Target, the Hpt protein from Methylobacterium (the sequence may be one domain of it): MADDPTALRDEDARITALPIHDERKYADTLDLVGEATAKRLLGRLIDQLQAAFQGDEDRAVIAREAHALISTSGLLGCDRLSELCRDLEEAAKAGLDLRGRLCTARRTRDLTAAALLALRD
Starting binder, a minibinder of 86 residues: SRRRRRRRRRRRRIMRMLLDALRDAVEADDDDEETEDLVERAEEALEEDDDEEIERLLRELRKLMGKREFIRWLVDVLIRVLRQRN

Co-folded model of the target and the binder:
Amino acid sequence: MADDPTALRDEDARITALPIHDERKYADTLDLVGEATAKRLLGRLIDQLQAAFQGDEDRAVIAREAHALISTSGLLGCDRLSELCRDLEEAAKAGLDLRGRLCTARRTRDLTAAALLALRD
Amino acid sequence: SRRRRRRRRRRRRIMRMLLDALRDAVEADDDDEETEDLVERAEEALEEDDDEEIERLLRELRKLMGKREFIRWLVDVLIRVLRQRN
Repeated sequence: MADDPTALRDEDARITALPIHDERKYADTLDLVGEATAKRLLGRLIDQLQAAFQGDEDRAVIAREAHALISTSGLLGCDRLSELCRDLEEAAKAGLDLRGRLCTARRTRDLTAAALLALRD
Repeated sequence: SRRRRRRRRRRRRIMRMLLDALRDAVEADDDDEETEDLVERAEEALEEDDDEEIERLLRELRKLMGKREFIRWLVDVLIRVLRQRN
């Protein structure tokens, strides 16, 4: 049996429960690195999001883009995107079907970018 | 809860995430095995809570970066955060 329906539903619920933007995590990072540093990291992440997952379905490119987003998105409180990118990278390297994961990642990328732009202002 | 233990774990996690971001930046700009080795050794030193070794490795990395503004900046952020622990 390749997949357990209960295990798959539990993983979706876990990721869906993660916030698009966790204000407390962002504040913890801000406190540690300072406002100027946090704002520069924020700007870099926004630039990365605007460039990521632009429709080239090359697995190697998708894995690299996902990998590049994991740490900075987590640092700035974007836990849902961070975890989705971790799963996407793993799936790409494992040769799994990426269509659903990429669709979800793109939607989450857009929600994340919107949240970060509002925070910048 | 034991807030001091929570803060220490959270600080360490953020430090690890900063080092992960540094690794990504170094790998994107550089094929140099020496640079990548320095980042890997800094990550290992973080797991051992060896702040002096982390700082030494970051200063060596900083020397090698030259004109790579973002990487040098991120190294400076890490060094500053390390010195705030005191």

Hpt proteins relay phosphoryl groups in bacterial two-component signalling. Every structure and every binding effect described here was computed, and none was measured. The site lay on the target's helices and mixed several kinds of surface. Target residues L32, V33, L41 and L75 were hydrophobic, D28 was acidic, K25, R40 and R44 were basic, and T37, H67 and S71 offered polar groups.

The starting binder met this surface with two helices. From its helix 1, R10 formed a salt bridge with target D28 while sitting near the like charge of target R24, R11 and I14 lay against target L32, M17 and L18 covered target L75, and D24 hydrogen-bonded to target H67. From its helix 4, F70 rested on target R44, W73 spanned target T37, R40 and L41, V77 filled in against target V33 and T37, V81 touched target L32, and R80 hydrogen-bonded to target T37 and to the backbone of target V33. Each step below altered the parent, meaning the best design up to that point, and a variant became the new parent only if it was predicted to bind better.

The first step was V77R, in the binder's helix 4. Once this change was made, the interaction with the target was predicted to be badly undermined, and the starting design remained the parent. V77 had packed against target V33 and T37, whereas R77 kept only T37. The binder's neighbouring R80 also lost its hydrogen bonds to target T37 and to the backbone of target V33. A likely reason is that a long, charged side chain was a poor replacement for a small hydrophobic one beside V33.

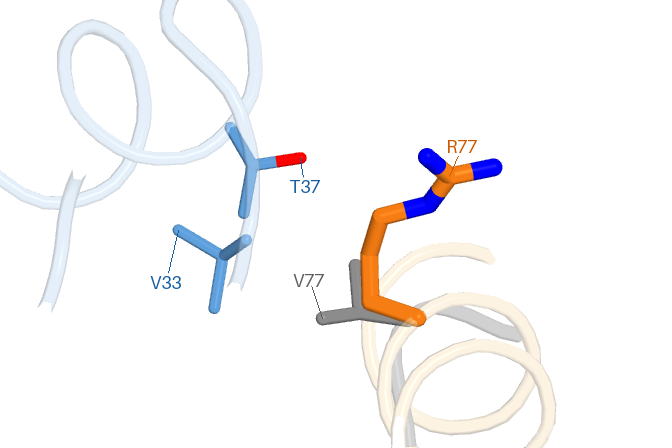
V77R in close-up, with the old side chain in gray, the new one in orange and target residues V33 and T37 in blue. Throughout, dashed lines are the polar contacts of just the one model drawn; the text goes by what most predictions agree on, which may be fewer bonds.

The next step paired I14Y in helix 1 with W73I in helix 4. As for I14Y with W73I on this binder, the pair was predicted to bind the target far more loosely, so the parent did not change. In the parent, I14 sat against target D28 and L32, and W73 covered target T37, R40 and L41. The variant gave no reliable predicted pose, so its new contacts could not be read. The loss of the aromatic ring at position 73 may have contributed, but this step alone could not divide the blame between the two changes.

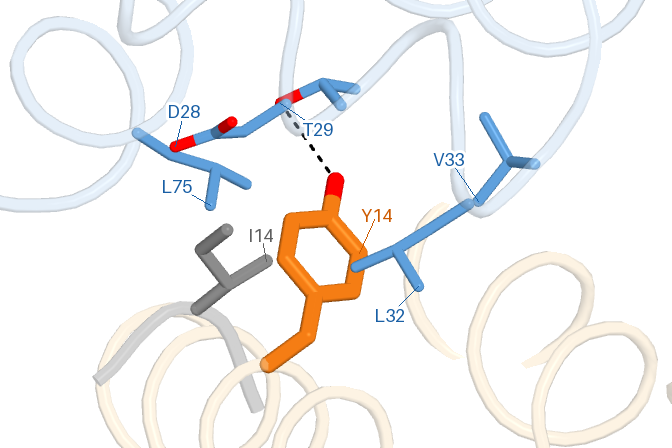
I14Y in close-up, with target residues D28, T29, L32, V33 and L75.

Three changes came together in the following step: L18F in helix 1, and E69N and F70L in helix 4. As a variant of the parent, the triple change was predicted to be a much weaker binder of the target, and it was not carried forward. L18 had packed on target L75 and F70 on target R44, while E69 had made only marginal contact with target R40. No trustworthy pose was predicted for the variant, so what replaced these contacts is unknown. One possible factor is that F70L removed an aromatic ring from beside the arginine, though the larger side chain at position 18 could equally have mattered.

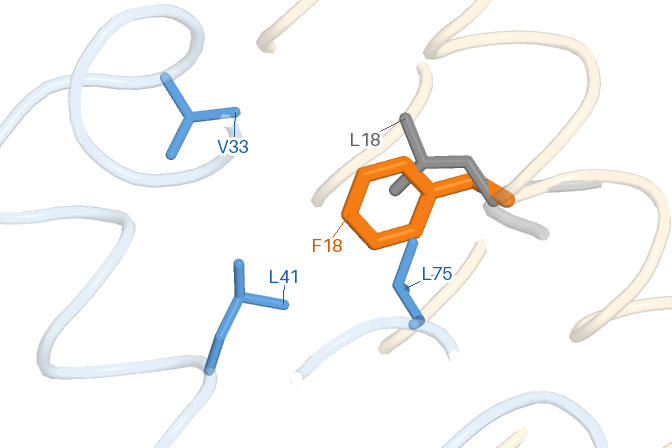
L18F in close-up, with target residues V33, L41 and L75.

R11M and D20P, both in helix 1, were then tried together. In this binder, R11M with D20P was predicted to reduce binding greatly, and the starting design stayed the parent. R11 had lain against target L32, and D20 had only a slight contact with target S71. The variant's pose was again too uncertain to interpret. Proline is a well-known disruptor of helices, so D20P, placed within helix 1, is a plausible culprit, but the pair was not separated here.

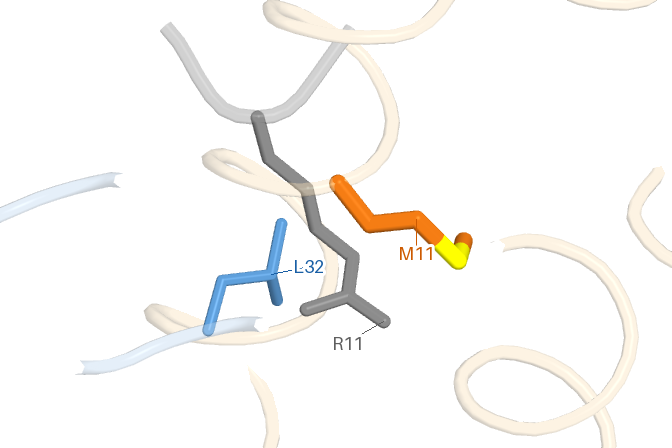
R11M in close-up, with target residue L32.

The next step combined M17H in helix 1 with V77T in helix 4. M17H with V77T could be thought of as a predicted downgrade to binding, and the parent was kept. H17 still packed on target G74 and L75, as M17 had. At the other position the contact thinned: V77 had packed firmly on target V33 and T37, while T77 only grazed them. Threonine is more polar than valine and may have suited the hydrophobic V33 less well, although a contribution from H17 could not be excluded.

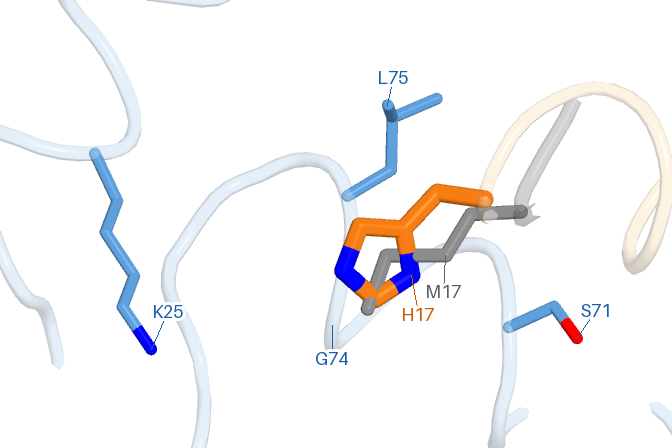
M17H in close-up, with target residues K25, S71, G74 and L75.

Three helix 1 changes followed as a set: R10K, R11M and M17D. The entry for R10K, R11M and M17D read as a predicted unfavorable effect on binding, and the parent again stood. K10 preserved both the packing and the salt bridge with target D28, and M11 still reached target L32. D17 kept target L75 but lost the contact with target G74 that M17 had made. Aspartate is short and brings little hydrophobic bulk to a leucine, which may have cost binding, but the set did not isolate any one change.

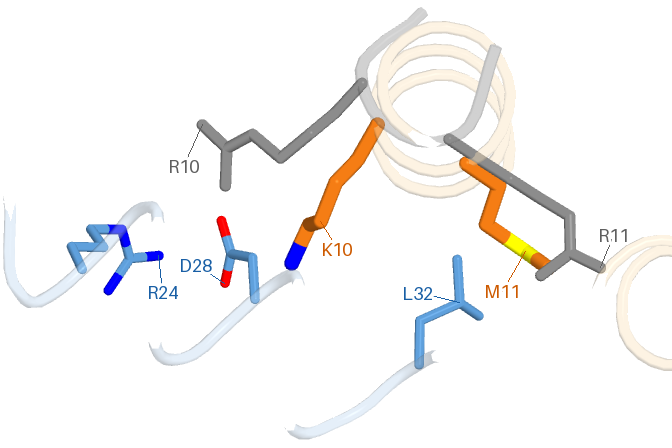
R10K and R11M in close-up, with target residues R24, D28 and L32.

I14Y was next made on its own. Once it was in place, the interaction with the target was predicted to be undermined, and the design was not adopted. Y14 kept the packing on target D28 and L32 that I14 had provided, and it added a hydrogen bond to D28. Around it, the binder's L18 gained target V33, D24 gained packing on target S71 and E27 gained packing on target H67. Against this, R11 lost target L32, M17 lost target G74 and D24 lost its hydrogen bond to H67. The bulkier tyrosine probably disturbed its neighbours, and the new hydrogen bond was not predicted to make up for it.

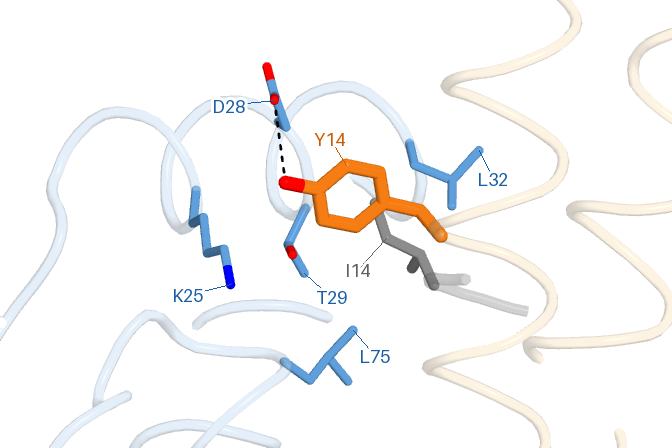
I14Y as a single change in close-up, with target residues K25, D28, T29, L32 and L75.

M17K, in helix 1, was the only change in the next step. As for M17K on this binder, it was predicted to bind the target more tightly, and the variant became the new parent. K17 still packed on target L75 but no longer on target G74, and its positive charge now lay close to that of target K25. Neither difference would obviously help, so the contacts did not explain the gain. The length of lysine's side chain may at least have let it keep covering L75.

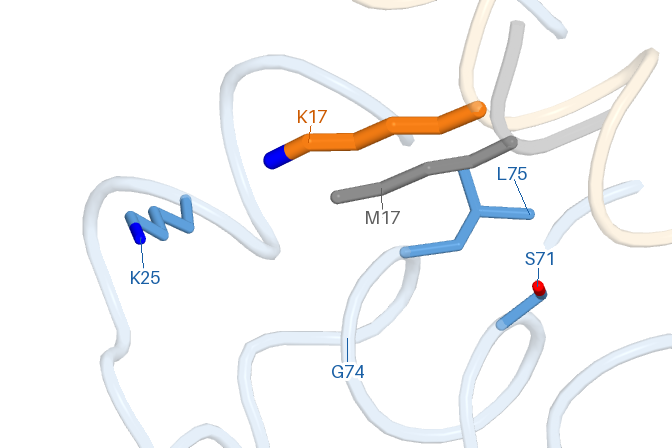
M17K in close-up, with target residues K25, S71, G74 and L75.

From this parent, the next step joined K17L in helix 1 to E69W in helix 4. As a variant of the parent, K17L with E69W was predicted to be an about equally effective binder, and the parent with K17 was retained. L17 still packed on target L75 and no longer placed a positive charge near target K25. W69 made no lasting contact with the target, where E69 had made only a marginal one with R40. Hydrophobic leucine suited L75 well enough, it seems, although an effect of E69W in either direction could have been hidden in the pair.

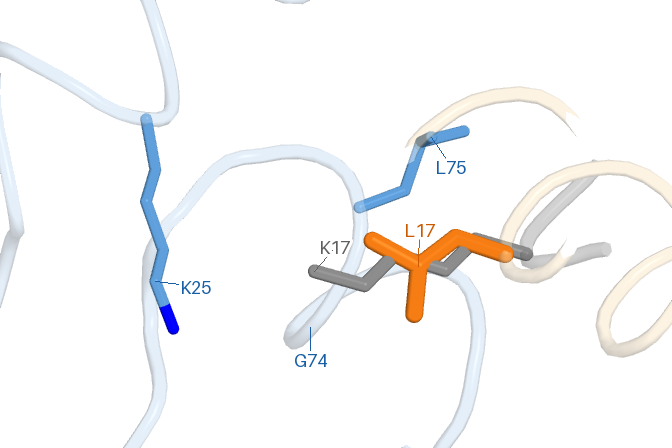
K17L in close-up, with target residues K25, G74 and L75.

L18V in helix 1, V81Y in helix 4 and Q84L in a loop were changed together next. In this binder, the three changes were predicted to reduce binding greatly, and the parent was unchanged. L18 had packed on target L75, V81 had packed on target L32, and the side chain of Q84 had hydrogen-bonded to the backbone of L32. The variant's predicted pose was not dependable. Leucine cannot make the side-chain hydrogen bond that glutamine made, which may be part of the reason, but V81Y and L18V were altered in the same step.

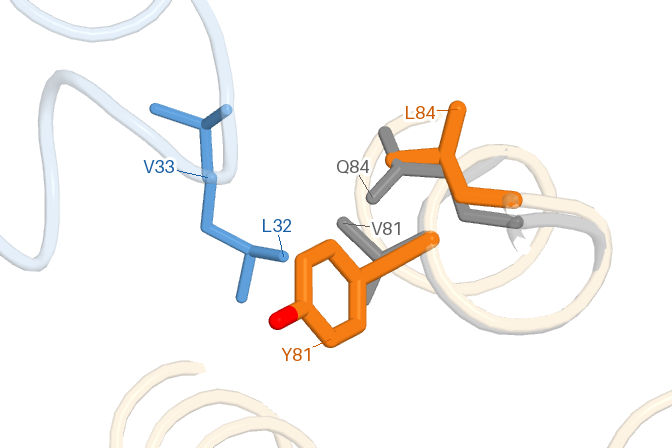
V81Y and Q84L in close-up, the variant laid onto the earlier design's pose, with target residues L32 and V33.

D24N, in helix 1, was then tested alone. D24N could be thought of as a neutral change for predicted binding, and D24 was kept in the parent. D24 had packed on target S71 and hydrogen-bonded to both its side chain and its backbone, while N24 hydrogen-bonded to target H67 instead. Elsewhere, the binder's K17 gained packing on target G74 and E27 lost its hydrogen bond to H67. Asparagine is uncharged but similar in size and still polar, which probably allowed one set of polar contacts to stand in for another.

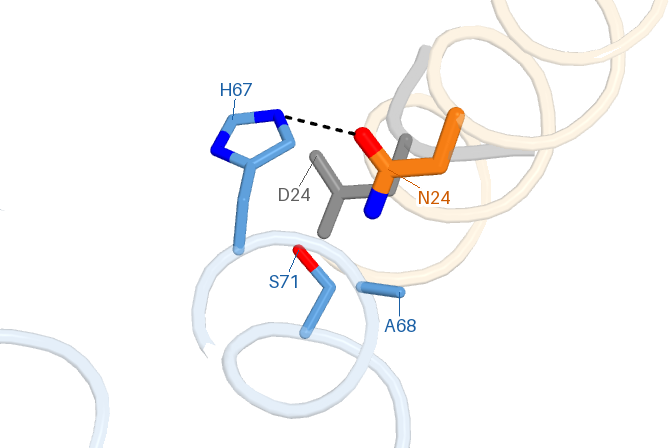
D24N in close-up, with target residues H67, A68 and S71.

The next step returned to helix 4 with V77H. The entry for V77H read as a strongly unfavorable predicted effect on binding, so the parent held. H77 packed on target T37 and gained a hydrogen bond to it, but lost the packing on target V33 that V77 had supplied. The binder's R10 and I14 also lost packing on target D28, and R80 lost its hydrogen bond to the backbone of V33. The likeliest reason is that a polar ring was a poor match for V33, and one hydrogen bond to T37 did not compensate.

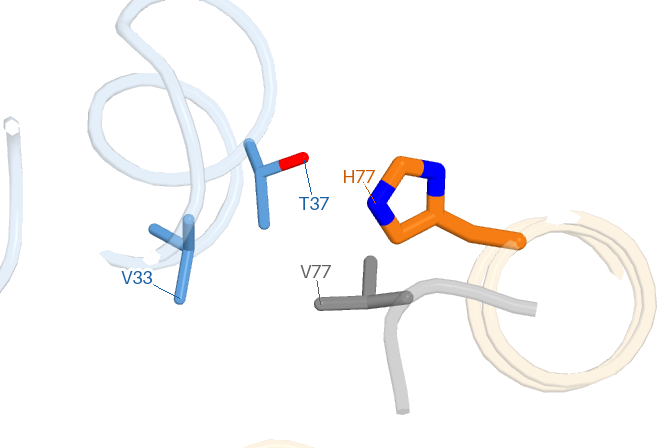
V77H in close-up, with target residues V33 and T37.

F70Y and R80K, both in helix 4, were made together. Once F70Y and R80K were in place, the interaction with the target was predicted to be strengthened, and this variant became the parent. Y70 still packed on target R44 but gave up target L41. K80 made no steady contact, whereas R80 had hydrogen-bonded to target T37 and to the backbone of target V33. The binder's R10 gained a salt bridge with target D31. On balance the contacts did not account for the improvement, and the pair left open which change produced it. Y70 did keep an aromatic ring beside R44.

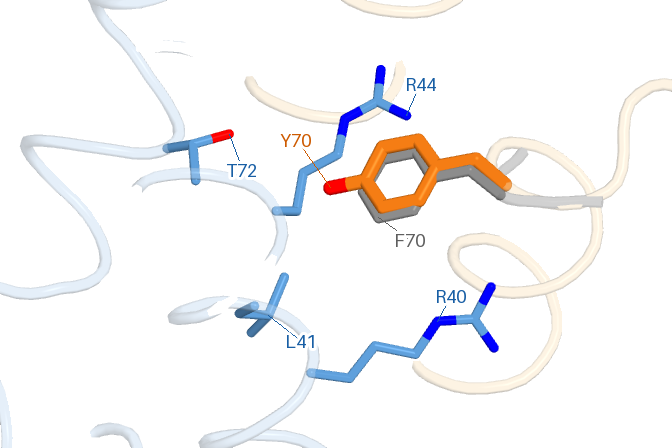
F70Y in close-up, with target residues R40, L41, R44 and T72.

The next step joined D20G in helix 1, D32S in a loop of the binder and W73F in helix 4. As for D20G, D32S and W73F on this binder, the set was predicted to bind the target more tightly, and it was carried forward as the parent. G20 kept the same slight contact with target S71, and neither D32 nor S32 held a steady contact. F73 covered target T37, R40 and L41 just as W73 had, so the smaller aromatic ring appeared sufficient there. The binder's K80 now hydrogen-bonded to the backbone of target V33. No single change could be credited with the gain.

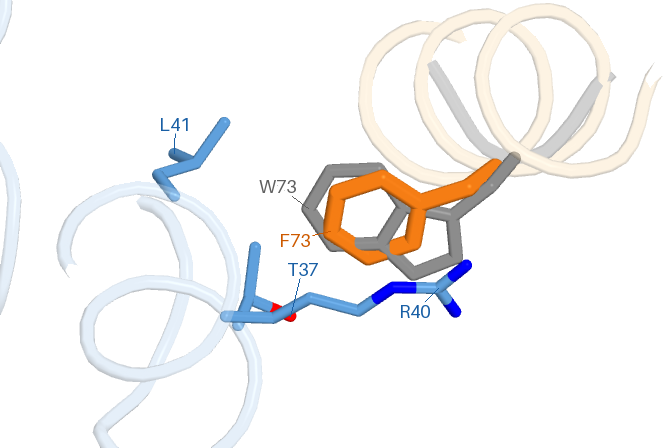
W73F in close-up, with target residues T37, R40 and L41.

I14L in helix 1 and E69L in helix 4 came next. As a variant of the parent, I14L with E69L was predicted to be a weaker binder of the target, and it was set aside. L14 still packed on target D28 and L32, and L69 had the same marginal contact with target R40 as E69. The binder's D24 gained packing on target H67 and a hydrogen bond to the backbone of target S71, while R11 lost its packing on target L32. Those shifts pointed both ways and did not clearly explain the result.

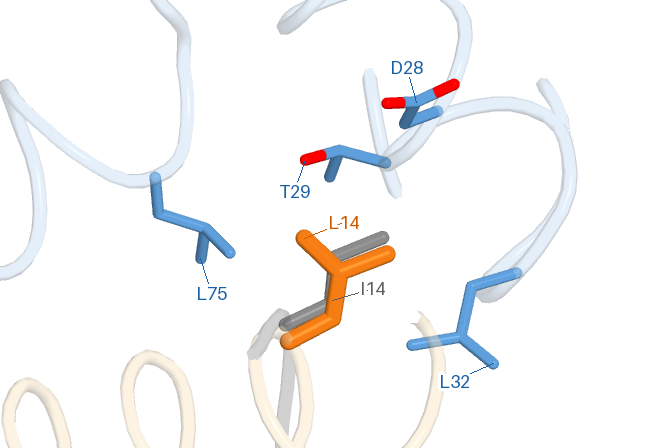
I14L in close-up, with target residues D28, T29, L32 and L75.

A28E, in helix 1, was then tried singly. In this binder, A28E was predicted to leave binding about the same, and A28 stayed in the parent. A28 had no steady contact with the target, and E28 made only a marginal one with target R44. The two charges were opposite and could in principle attract, but so slight a contact probably offered little benefit.

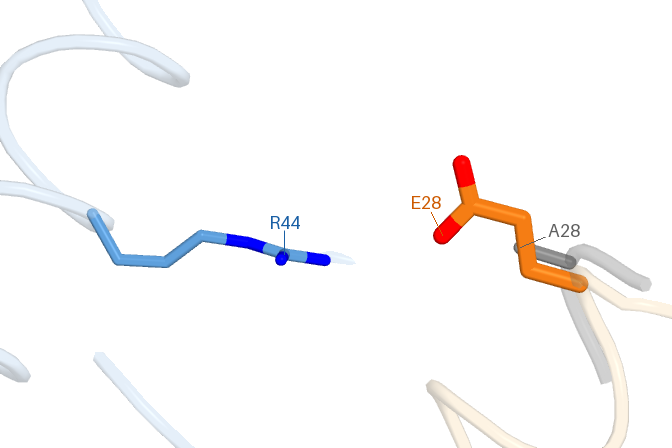
A28E in close-up, with target residue R44.

The next step paired R10K with D24F, both in helix 1. R10K with D24F could be thought of as a roughly neutral pair for predicted binding, and the parent was left as it was. K10 kept the packing and the salt bridge with target D28. D24 had hydrogen-bonded to target H67 and S71 and packed on target A68, while F24 packed on target R64, H67 and A68. The binder's I14 gained target L75, and E27 lost its hydrogen bond to H67. Phenylalanine seems to have exchanged polar contacts for aromatic packing at little net cost, though opposing effects within the pair remained possible.

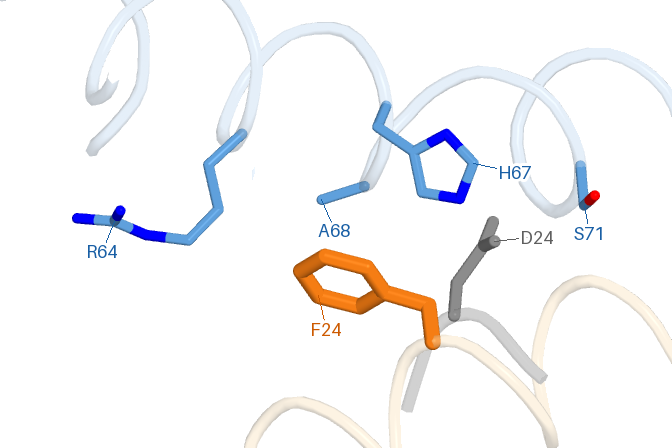
D24F in close-up, with target residues R64, H67, A68 and S71.

No later design replaced the parent that arose from D20G, D32S and W73F, so it was the overall best. It also carried M17K, F70Y and R80K, and it was predicted to bind far more strongly than the starting design, through a confidently modelled interface.

Final design: SRRRRRRRRRRRRIMRKLLGALRDAVEADDDSEETEDLVERAEEALEEDDDEEIERLLRELRKLMGKREYIRFLVDVLIKVLRQRN

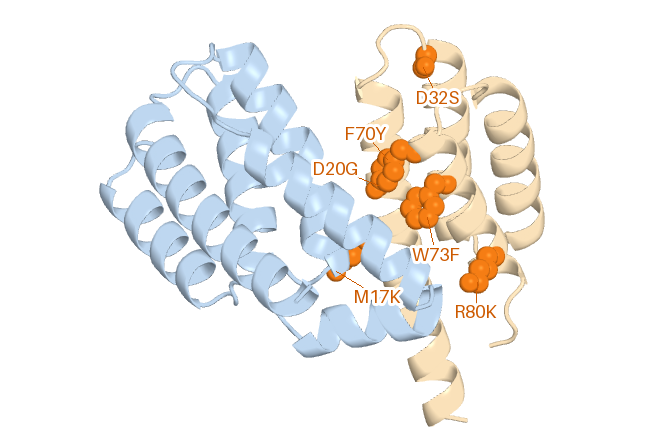
The whole final complex, with the target in pale blue, the binder in pale orange and the side chains that differ from the start shown as orange spheres.

Taken together, the predictions favored a binder that matched the site patch by patch. The clearest demand was at binder position 77, facing target V33 and T37. Valine was preferred, arginine and histidine were each strongly unfavorable alone, and threonine belonged to a weaker pair. Polar or charged replacements were therefore best avoided there. Position 14, against target D28 and L32, favored isoleucine: tyrosine was worse alone, and leucine was worse in a pair.

At position 73, an aromatic side chain suited target T37, R40 and L41. Phenylalanine appeared in an improved design, while isoleucine appeared in a much weaker one. Position 70, beside target R44, followed the same pattern with tyrosine and leucine, though every test at both positions included other changes. Position 17, over target L75, favored lysine over methionine in a direct comparison, and leucine in a pair did about as well. Histidine and aspartate appeared there only in weaker combinations.

Position 10 called for a positive charge to pair with target D28, and lysine preserved that contact. Position 24, near target H67 and S71, was tolerant: asparagine matched aspartate, and phenylalanine did so in a pair. At position 80, lysine was compatible with improvement even though arginine's hydrogen bonds were at first lost. L18, V81 and Q84 were safest left alone, since their replacements appeared only in much weaker combinations, and proline within helix 1 was a risk for the same reason.